Nanobody design against a putative bacterial pre-16S rRNA nuclease

The target is a putative pre-16S rRNA nuclease from bacteria: MNILGIDYGKKRIGLAWVDTDLGVVLPFGQFQTSDFRLQIGELVEKEKVDKIVIGLPIGLDGKENENTKSVQVFVEELKEQIDLPIEFVDERFSSRQADAMGGTVSRDEKSAMVILSSYLEQSKQSK

The starting nanobody, numbered sequentially along its chain, is: EVQLVESGGGVVQPGGSLRLSCVASRITIRFNTMAWYRQTPGNQRDWLATILIMGTTLYADSVKGRFTVSRDNAKNTVYLQMNSLRPEDTALYYCRDQSGNYWGQGTLVTVSS

Predicted structure:
């Protein structure tokens, strides 16, 4: 199963990738948010993505904020373009040690890798 | 400081071919998402092609089948092979590091009879 991890931001988007049979989370690119909308359709098709996982930024008090709403709007736009399962990862409950991935990986890609790694760990624990 | 230097632009007839080069310094292209854009006067930059870290290539519909992005990691260079050029391909062509958000200065391509 090919899973694309997304760290959405107002200006930049970071991507991570995993083939669940291989289990290695990889950095997959950083995009300007305005450019990503042009590239997502081709990316999903070329890489045969089966599922998308997106970080959902909720405030520490558990309340939705402006960033939460921005992610939700982005997801609704994605659903109009692509017909894939889209799942959220609650960023408050993430615990990650992804910083060992090297110095050339962008911060946004590292964030996407943390999101995807969190999803995989939660999936293992629920089995 | 990161520098991206494009070259290979010039004047070519419709139907002709050009190969653009982008030499990078202070970054390693193997670990970065690299892309080509173009711009005509008065317009925003249009995305054309991207090469991902794992080697996957993406193309805008307007250039799919005619343009090919590639790289040579040993030379730290990204290429854009442009075939079947049309007058509407006349533009300033930019190389971009999408990971670090760095741009080159551009190389001019003119397609005219």
């Amino acid at each position: 199963m090919n899973i694309l991890g997304i760290d959405y931001g107002k200006k930049r988007i970071g991507l991570a990738w995993v083939d669940t049979d291989l289990g290695v989370v990889l950095p997959f690119g950083q995009f300007q948010t305005s450019d990503f909308r042009l590239q997502i359709g081709e990316l999903v098709e070329k890489e045969k993505v089966d599922k998308i996982v997106i970080g959902l930024p909720i405030g520490l008090d558990g309340k939705e904020n402006e960033n939460t709403k921005s992610v939700q709007v982005f997801v609704e736009e994605l659903k109009e373009q692509i017909d894939l399962p889209i799942e959220f990862v609650d960023e408050r409950f993430s615990s990650r040690q992804a910083d060992a991935m090297g110095g050339t990986v962008s911060r946004d890609e590292k964030s996407a890798m943390v999101i995807l790694s969190s999803y995989l760990e939660q999936s293992k624990q629920s089995k | 400081e990161v520098q991206l230097v494009e070259s290979g632009g010039g004047v070519v007839q419709p139907g002709g071919s050009l190969r653009l080069s982008c030499v990078a310094s202070r970054i390693t292209i193997r670990f970065n998402t690299m892309a080509w854009y173009r711009q005509t006067p008065g317009n925003q930059r249009d995305w054309l092609a991207t090469i991902l870290i794992m080697g996957t290539t993406l193309y805008a519909d307007s250039v799919k089948g005619r343009f090919t992005v590639s790289r040579d990691n040993a030379k730290n260079t990204v290429y854009l092979q442009m075939n079947s050029l049309r007058p509407e391909d006349t533009a300033l062509y930019y190389c971009r590091d999408q990971s670090g958000n760095y741009w080159g200065q551009g190389t001019l391509v003119t397609v005219s009879s």

All structures and binding outcomes here are predicted, and none has been measured.

The first variant is T50N in CDR2, where the threonine has no assignable contacts because the starting design cannot be placed reliably on the target. Predicted affinity worsens. The variant has no dependable pose either, so contacts cannot explain the drop.

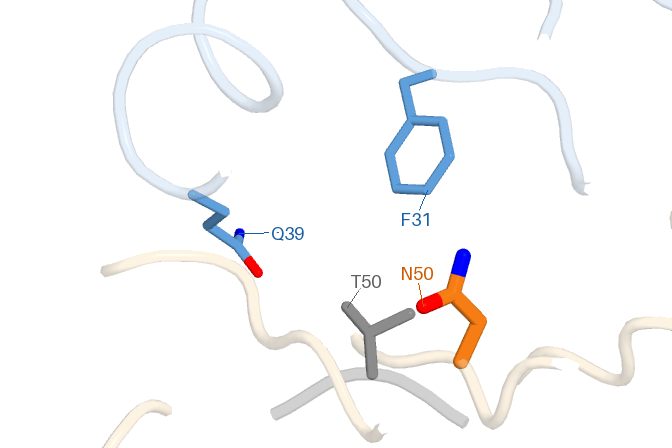
T50N near target F31 and Q39, with the old side chain gray, the new one orange and target residues blue. The close-ups each come from a single predicted structure, whose polar contacts are dashed; the discussion ignores those that don't recur across predictions.

L52I+R96S changes CDR2 and CDR3, again with no known contacts to lose. With both mutations, the complex is predicted to form more readily. A pose emerges in which I52 rests against target F28, while S96 makes no consistent contact. Neither mutation can be credited alone, and the pair becomes the running best.

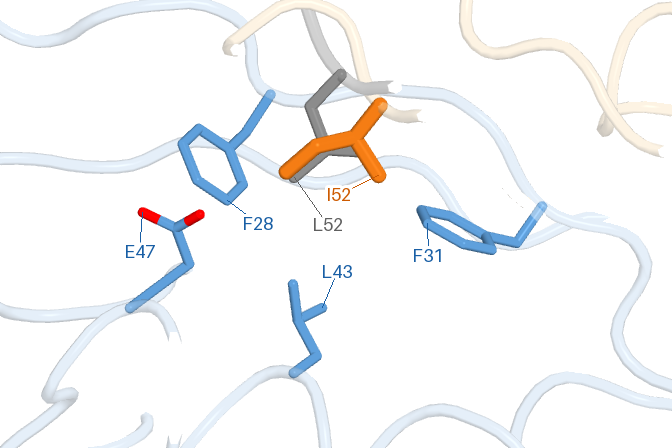
L52I with target F28, F31, L43 and E47.

Q98K+S99A alters neighboring CDR3 residues. Q98 lies against target F31, pairs backbones with Q32 and hydrogen-bonds to D35, while S99 touches target R12 and Q30. Introducing the pair is expected to lower binding sharply. The pose becomes uncertain, and the two effects cannot be separated.

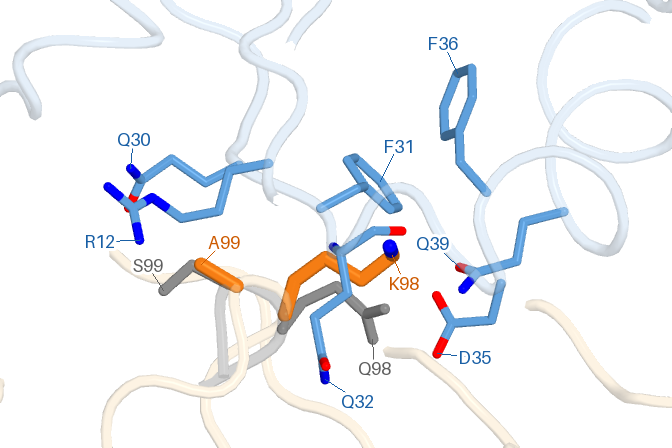
Q98K+S99A laid onto the earlier pose, near target R12, Q30, F31, Q32 and D35.

L58N replaces a CDR2 leucine that sits against E42 and L43 on a target helix. The model expects binding to fall steeply. No reliable pose remains, probably because a polar amide is a poor substitute for leucine's nonpolar contact.

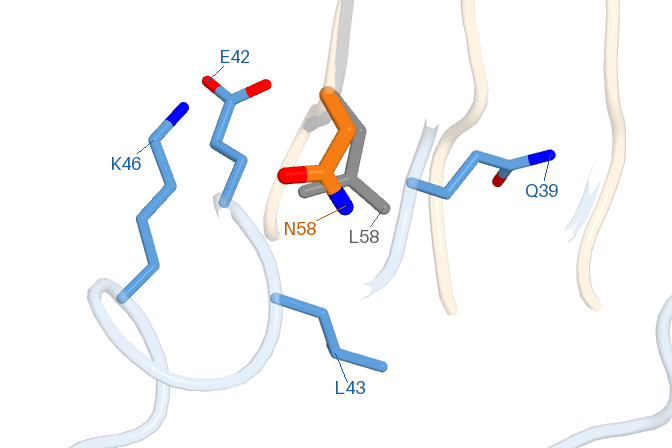
L58N laid onto the earlier pose, near target E42 and L43.

T56N+S99R changes a CDR2 threonine that touches target K46 and hydrogen-bonds to E47, along with the serine beside target R12 and Q30. Swap these in and the nanobody is predicted to be a much weaker binder. Its placement is unresolved. Losing the threonine's bond or bringing a positive charge near target R12 could each be responsible.

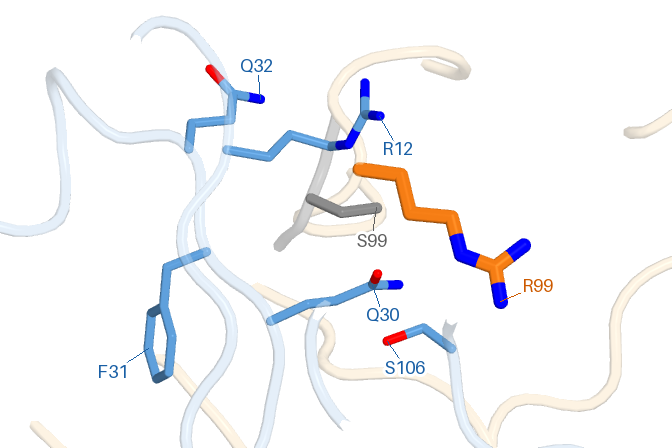
S99R with target R12, Q30, F31 and Q32.

S99V changes that serine alone, at its contact with target R12 and Q30. Predicted affinity is roughly maintained. Valine keeps both contacts and adds target F31, but binder Q98 loses its hydrogen bond to target D35, so gain and loss may cancel. The running best keeps serine.

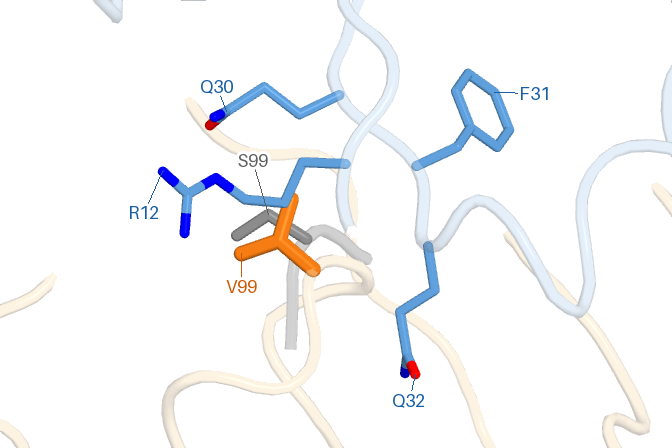
S99V with target R12, Q30 and F31.

S99Q puts a longer, polar side chain at the same site by target R12 and Q30. The complex is predicted to form less readily. It has no trustworthy pose, and the contrast with valine suggests that room here is limited.

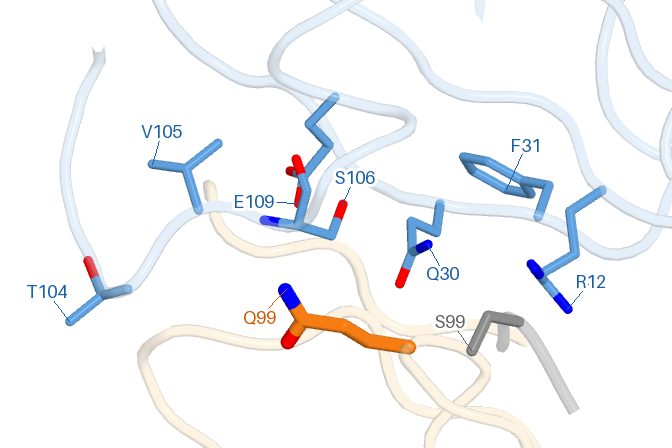
S99Q laid onto the earlier pose, near target R12, Q30 and F31.

T33H replaces a CDR1 threonine that touches target F31. Introducing it is expected to raise binding greatly. Histidine lies across target F28, G29 and F31 and hydrogen-bonds to the F28 backbone. Its flat ring likely suits this strand by covering the surface while satisfying a backbone polar group. Nearby, binder I52 shifts from target F28 to L43, binder I53 takes up F28, and binder Q98 trades its bond with target D35 for one with Q39. T33H joins the running best.

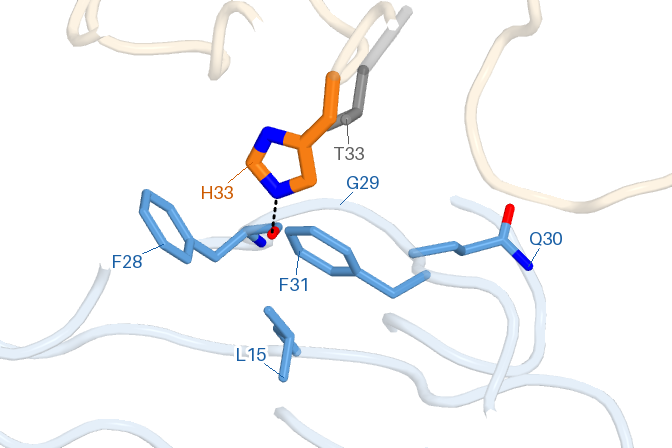
T33H with target F28, G29, Q30 and F31.

L58Y puts an aromatic ring in place of the leucine against target E42 and L43. The model expects binding to fall heavily. The pose is no longer dependable, perhaps because tyrosine is too bulky and rigid to fit against the helix.

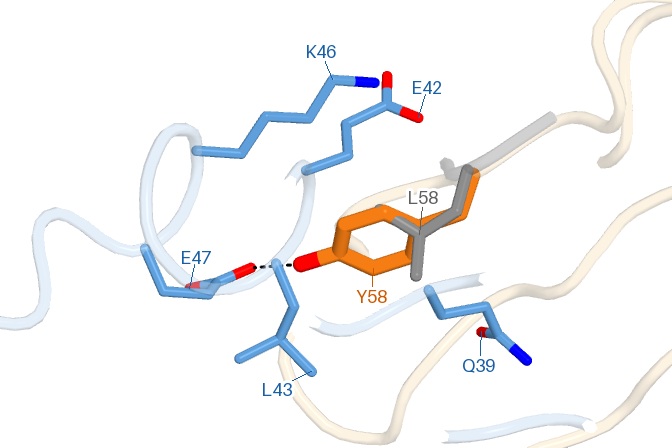
L58Y with target Q39, E42, L43 and K46.

Q98R replaces the glutamine that touches target F31, pairs backbones with Q32 and now hydrogen-bonds to Q39. With arginine swapped in, the nanobody is predicted to be a far weaker binder. It cannot be placed reliably. Together with the earlier lysine variant, this suggests that a long, positive side chain fits poorly here, even with target D35 nearby.

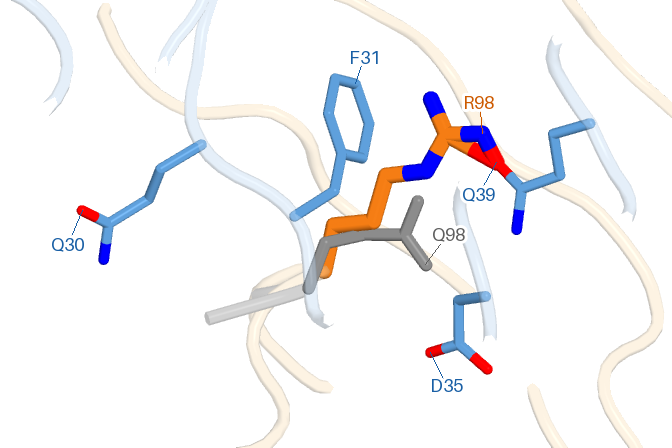
Q98R with target Q30, F31, D35 and Q39.

M54R changes a CDR2 methionine lying against target W17, F28 and E47. Predicted affinity improves markedly. Arginine keeps both aromatic contacts and forms a salt bridge with target E47, so it probably supplies methionine's long reach plus a complementary charge. Binder I52 leaves target E47 for F28 and F31, and binder Q98 exchanges its bond to target Q39 for contact with Q30. M54R is carried forward.

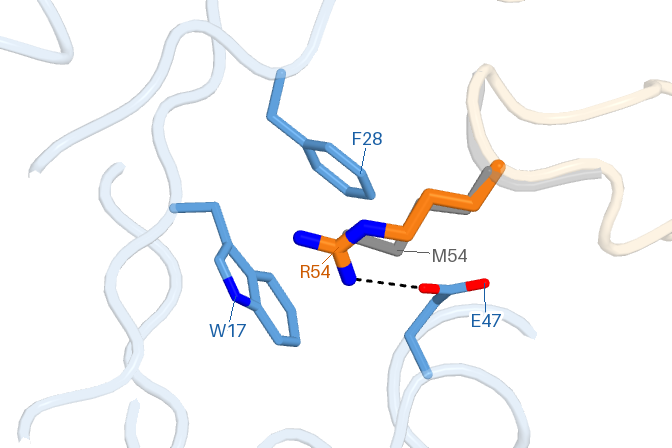
M54R with target W17, F28 and E47.

L58V+N101Q shortens the leucine against target E42 and L43 and lengthens a CDR3 asparagine that only grazes target R12. The complex is predicted to form much less readily. Valine touches target Q39 and E42 but no longer L43, and Q101 hydrogen-bonds to target Q30. Binder H33 and I52 lose side-chain contact with target F28 and F31, respectively. These lost nonpolar contacts may explain the drop, though neither mutation is isolated.

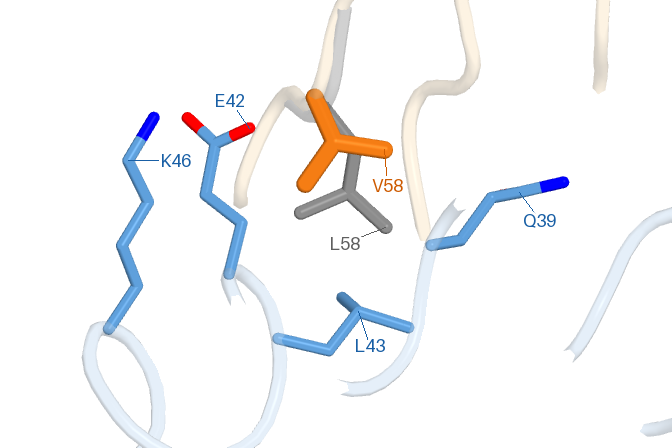
L58V with target Q39, E42 and L43.

L58M+S99A changes the same leucine and the serine whose backbone now hydrogen-bonds to target R12. Introducing both is expected to lower binding. Methionine keeps target E42 and L43 and adds F31 and Q39, while alanine retains the backbone bond and touches target Q30. However, binder H33 stops resting on target F28, and binder I52 leaves F28 and F31. The added contacts apparently fail to make up for those losses, which could stem from either mutation.

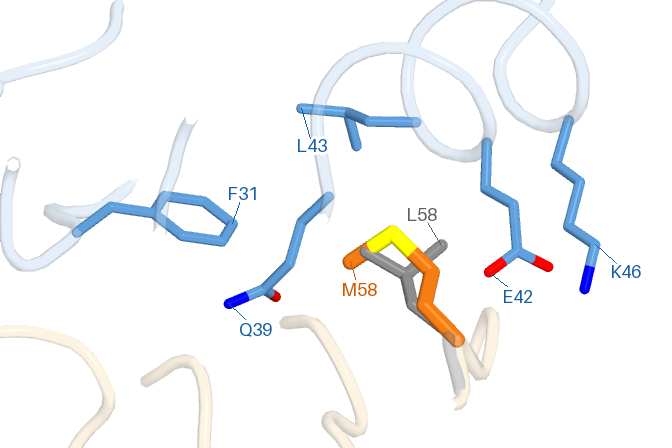
L58M with target F31, Q39, E42 and L43.

L58P places proline at the contact with target E42 and L43. The model expects binding to fall sharply. No credible pose is found. Proline lacks leucine's reach and may distort the backbone that presents its CDR2 neighbors.

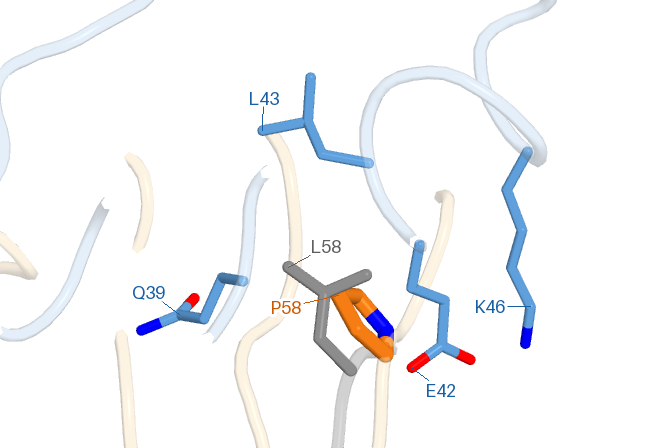
L58P with target Q39, E42, L43 and K46.

S99I again replaces the serine bonded through its backbone to target R12. Swap in isoleucine and the result is predicted to be a much weaker binder. I99 touches target R12, Q30 and F31, but the backbone bond disappears, binder W47 leaves target D35, and binder I52 leaves target F28 and F31. Valine was tolerated in an earlier design, so isoleucine's extra bulk may be enough to shift the interface.

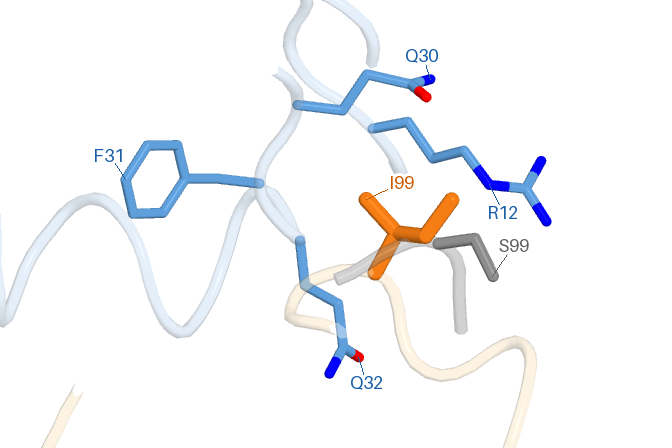
S99I with target R12, Q30 and F31.

G100D adds a side chain to a CDR3 glycine that scarcely reaches target Q32. Predicted affinity stays about level. Aspartate rests against target Q32, and binder Q98 trades contact with target Q30 for a hydrogen bond to Q39. The position seems to have room without offering a gain, and glycine stays.

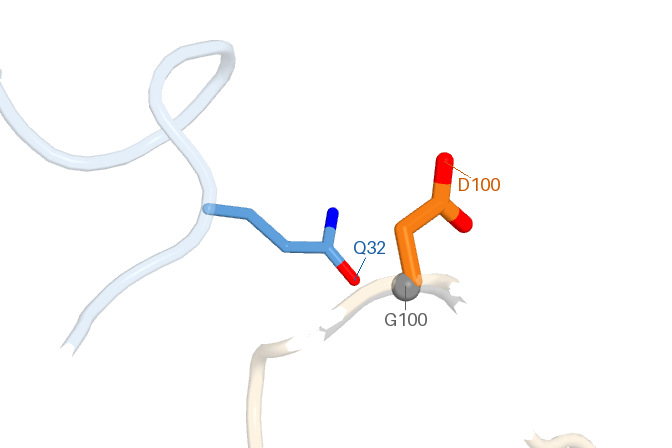
G100D with target Q32.

The overall best design carries T33H+L52I+M54R+R96S. It has a confidently modelled interface and is predicted to bind far better than the start: EVQLVESGGGVVQPGGSLRLSCVASRITIRFNHMAWYRQTPGNQRDWLATIIIRGTTLYADSVKGRFTVSRDNAKNTVYLQMNSLRPEDTALYYCSDQSGNYWGQGTLVTVSS

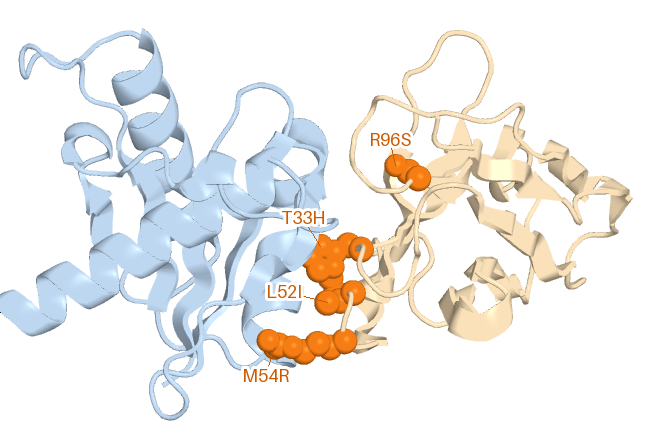
The final complex, with the target pale blue, the binder pale orange and side chains that differ from the start as orange spheres.

The predictions favor a binder that covers the target strand from F28 to Q32 and the helix from D35 to E47. The clearest gains come from side chains that combine surface contact with a polar bond: histidine at binder position 33, against target F28 and F31, and arginine at 54, against target W17 and F28 and paired with E47. Binder I52 and I53 add nonpolar cover over target F28, and several variants with weaker predicted binding pull I52 off the phenylalanines.

Along the helix, the predictions favor leucine at binder position 58, against target E42 and L43. Asparagine, tyrosine and proline are to be avoided there, and valine and methionine fared worse in paired mutations. Binder Y37, W47 and T50 meet the helix around target D35 to Q39, while binder T56, T57 and Y59 hydrogen-bond to target E47, K46 and E42, respectively, though their individual contributions are unestablished. In CDR3, the predictions favor glutamine at 98 over a long positive side chain, and a small residue such as serine at 99 over glutamine or isoleucine. Extra contacts are not expected to help when they displace those around target F28 and F31.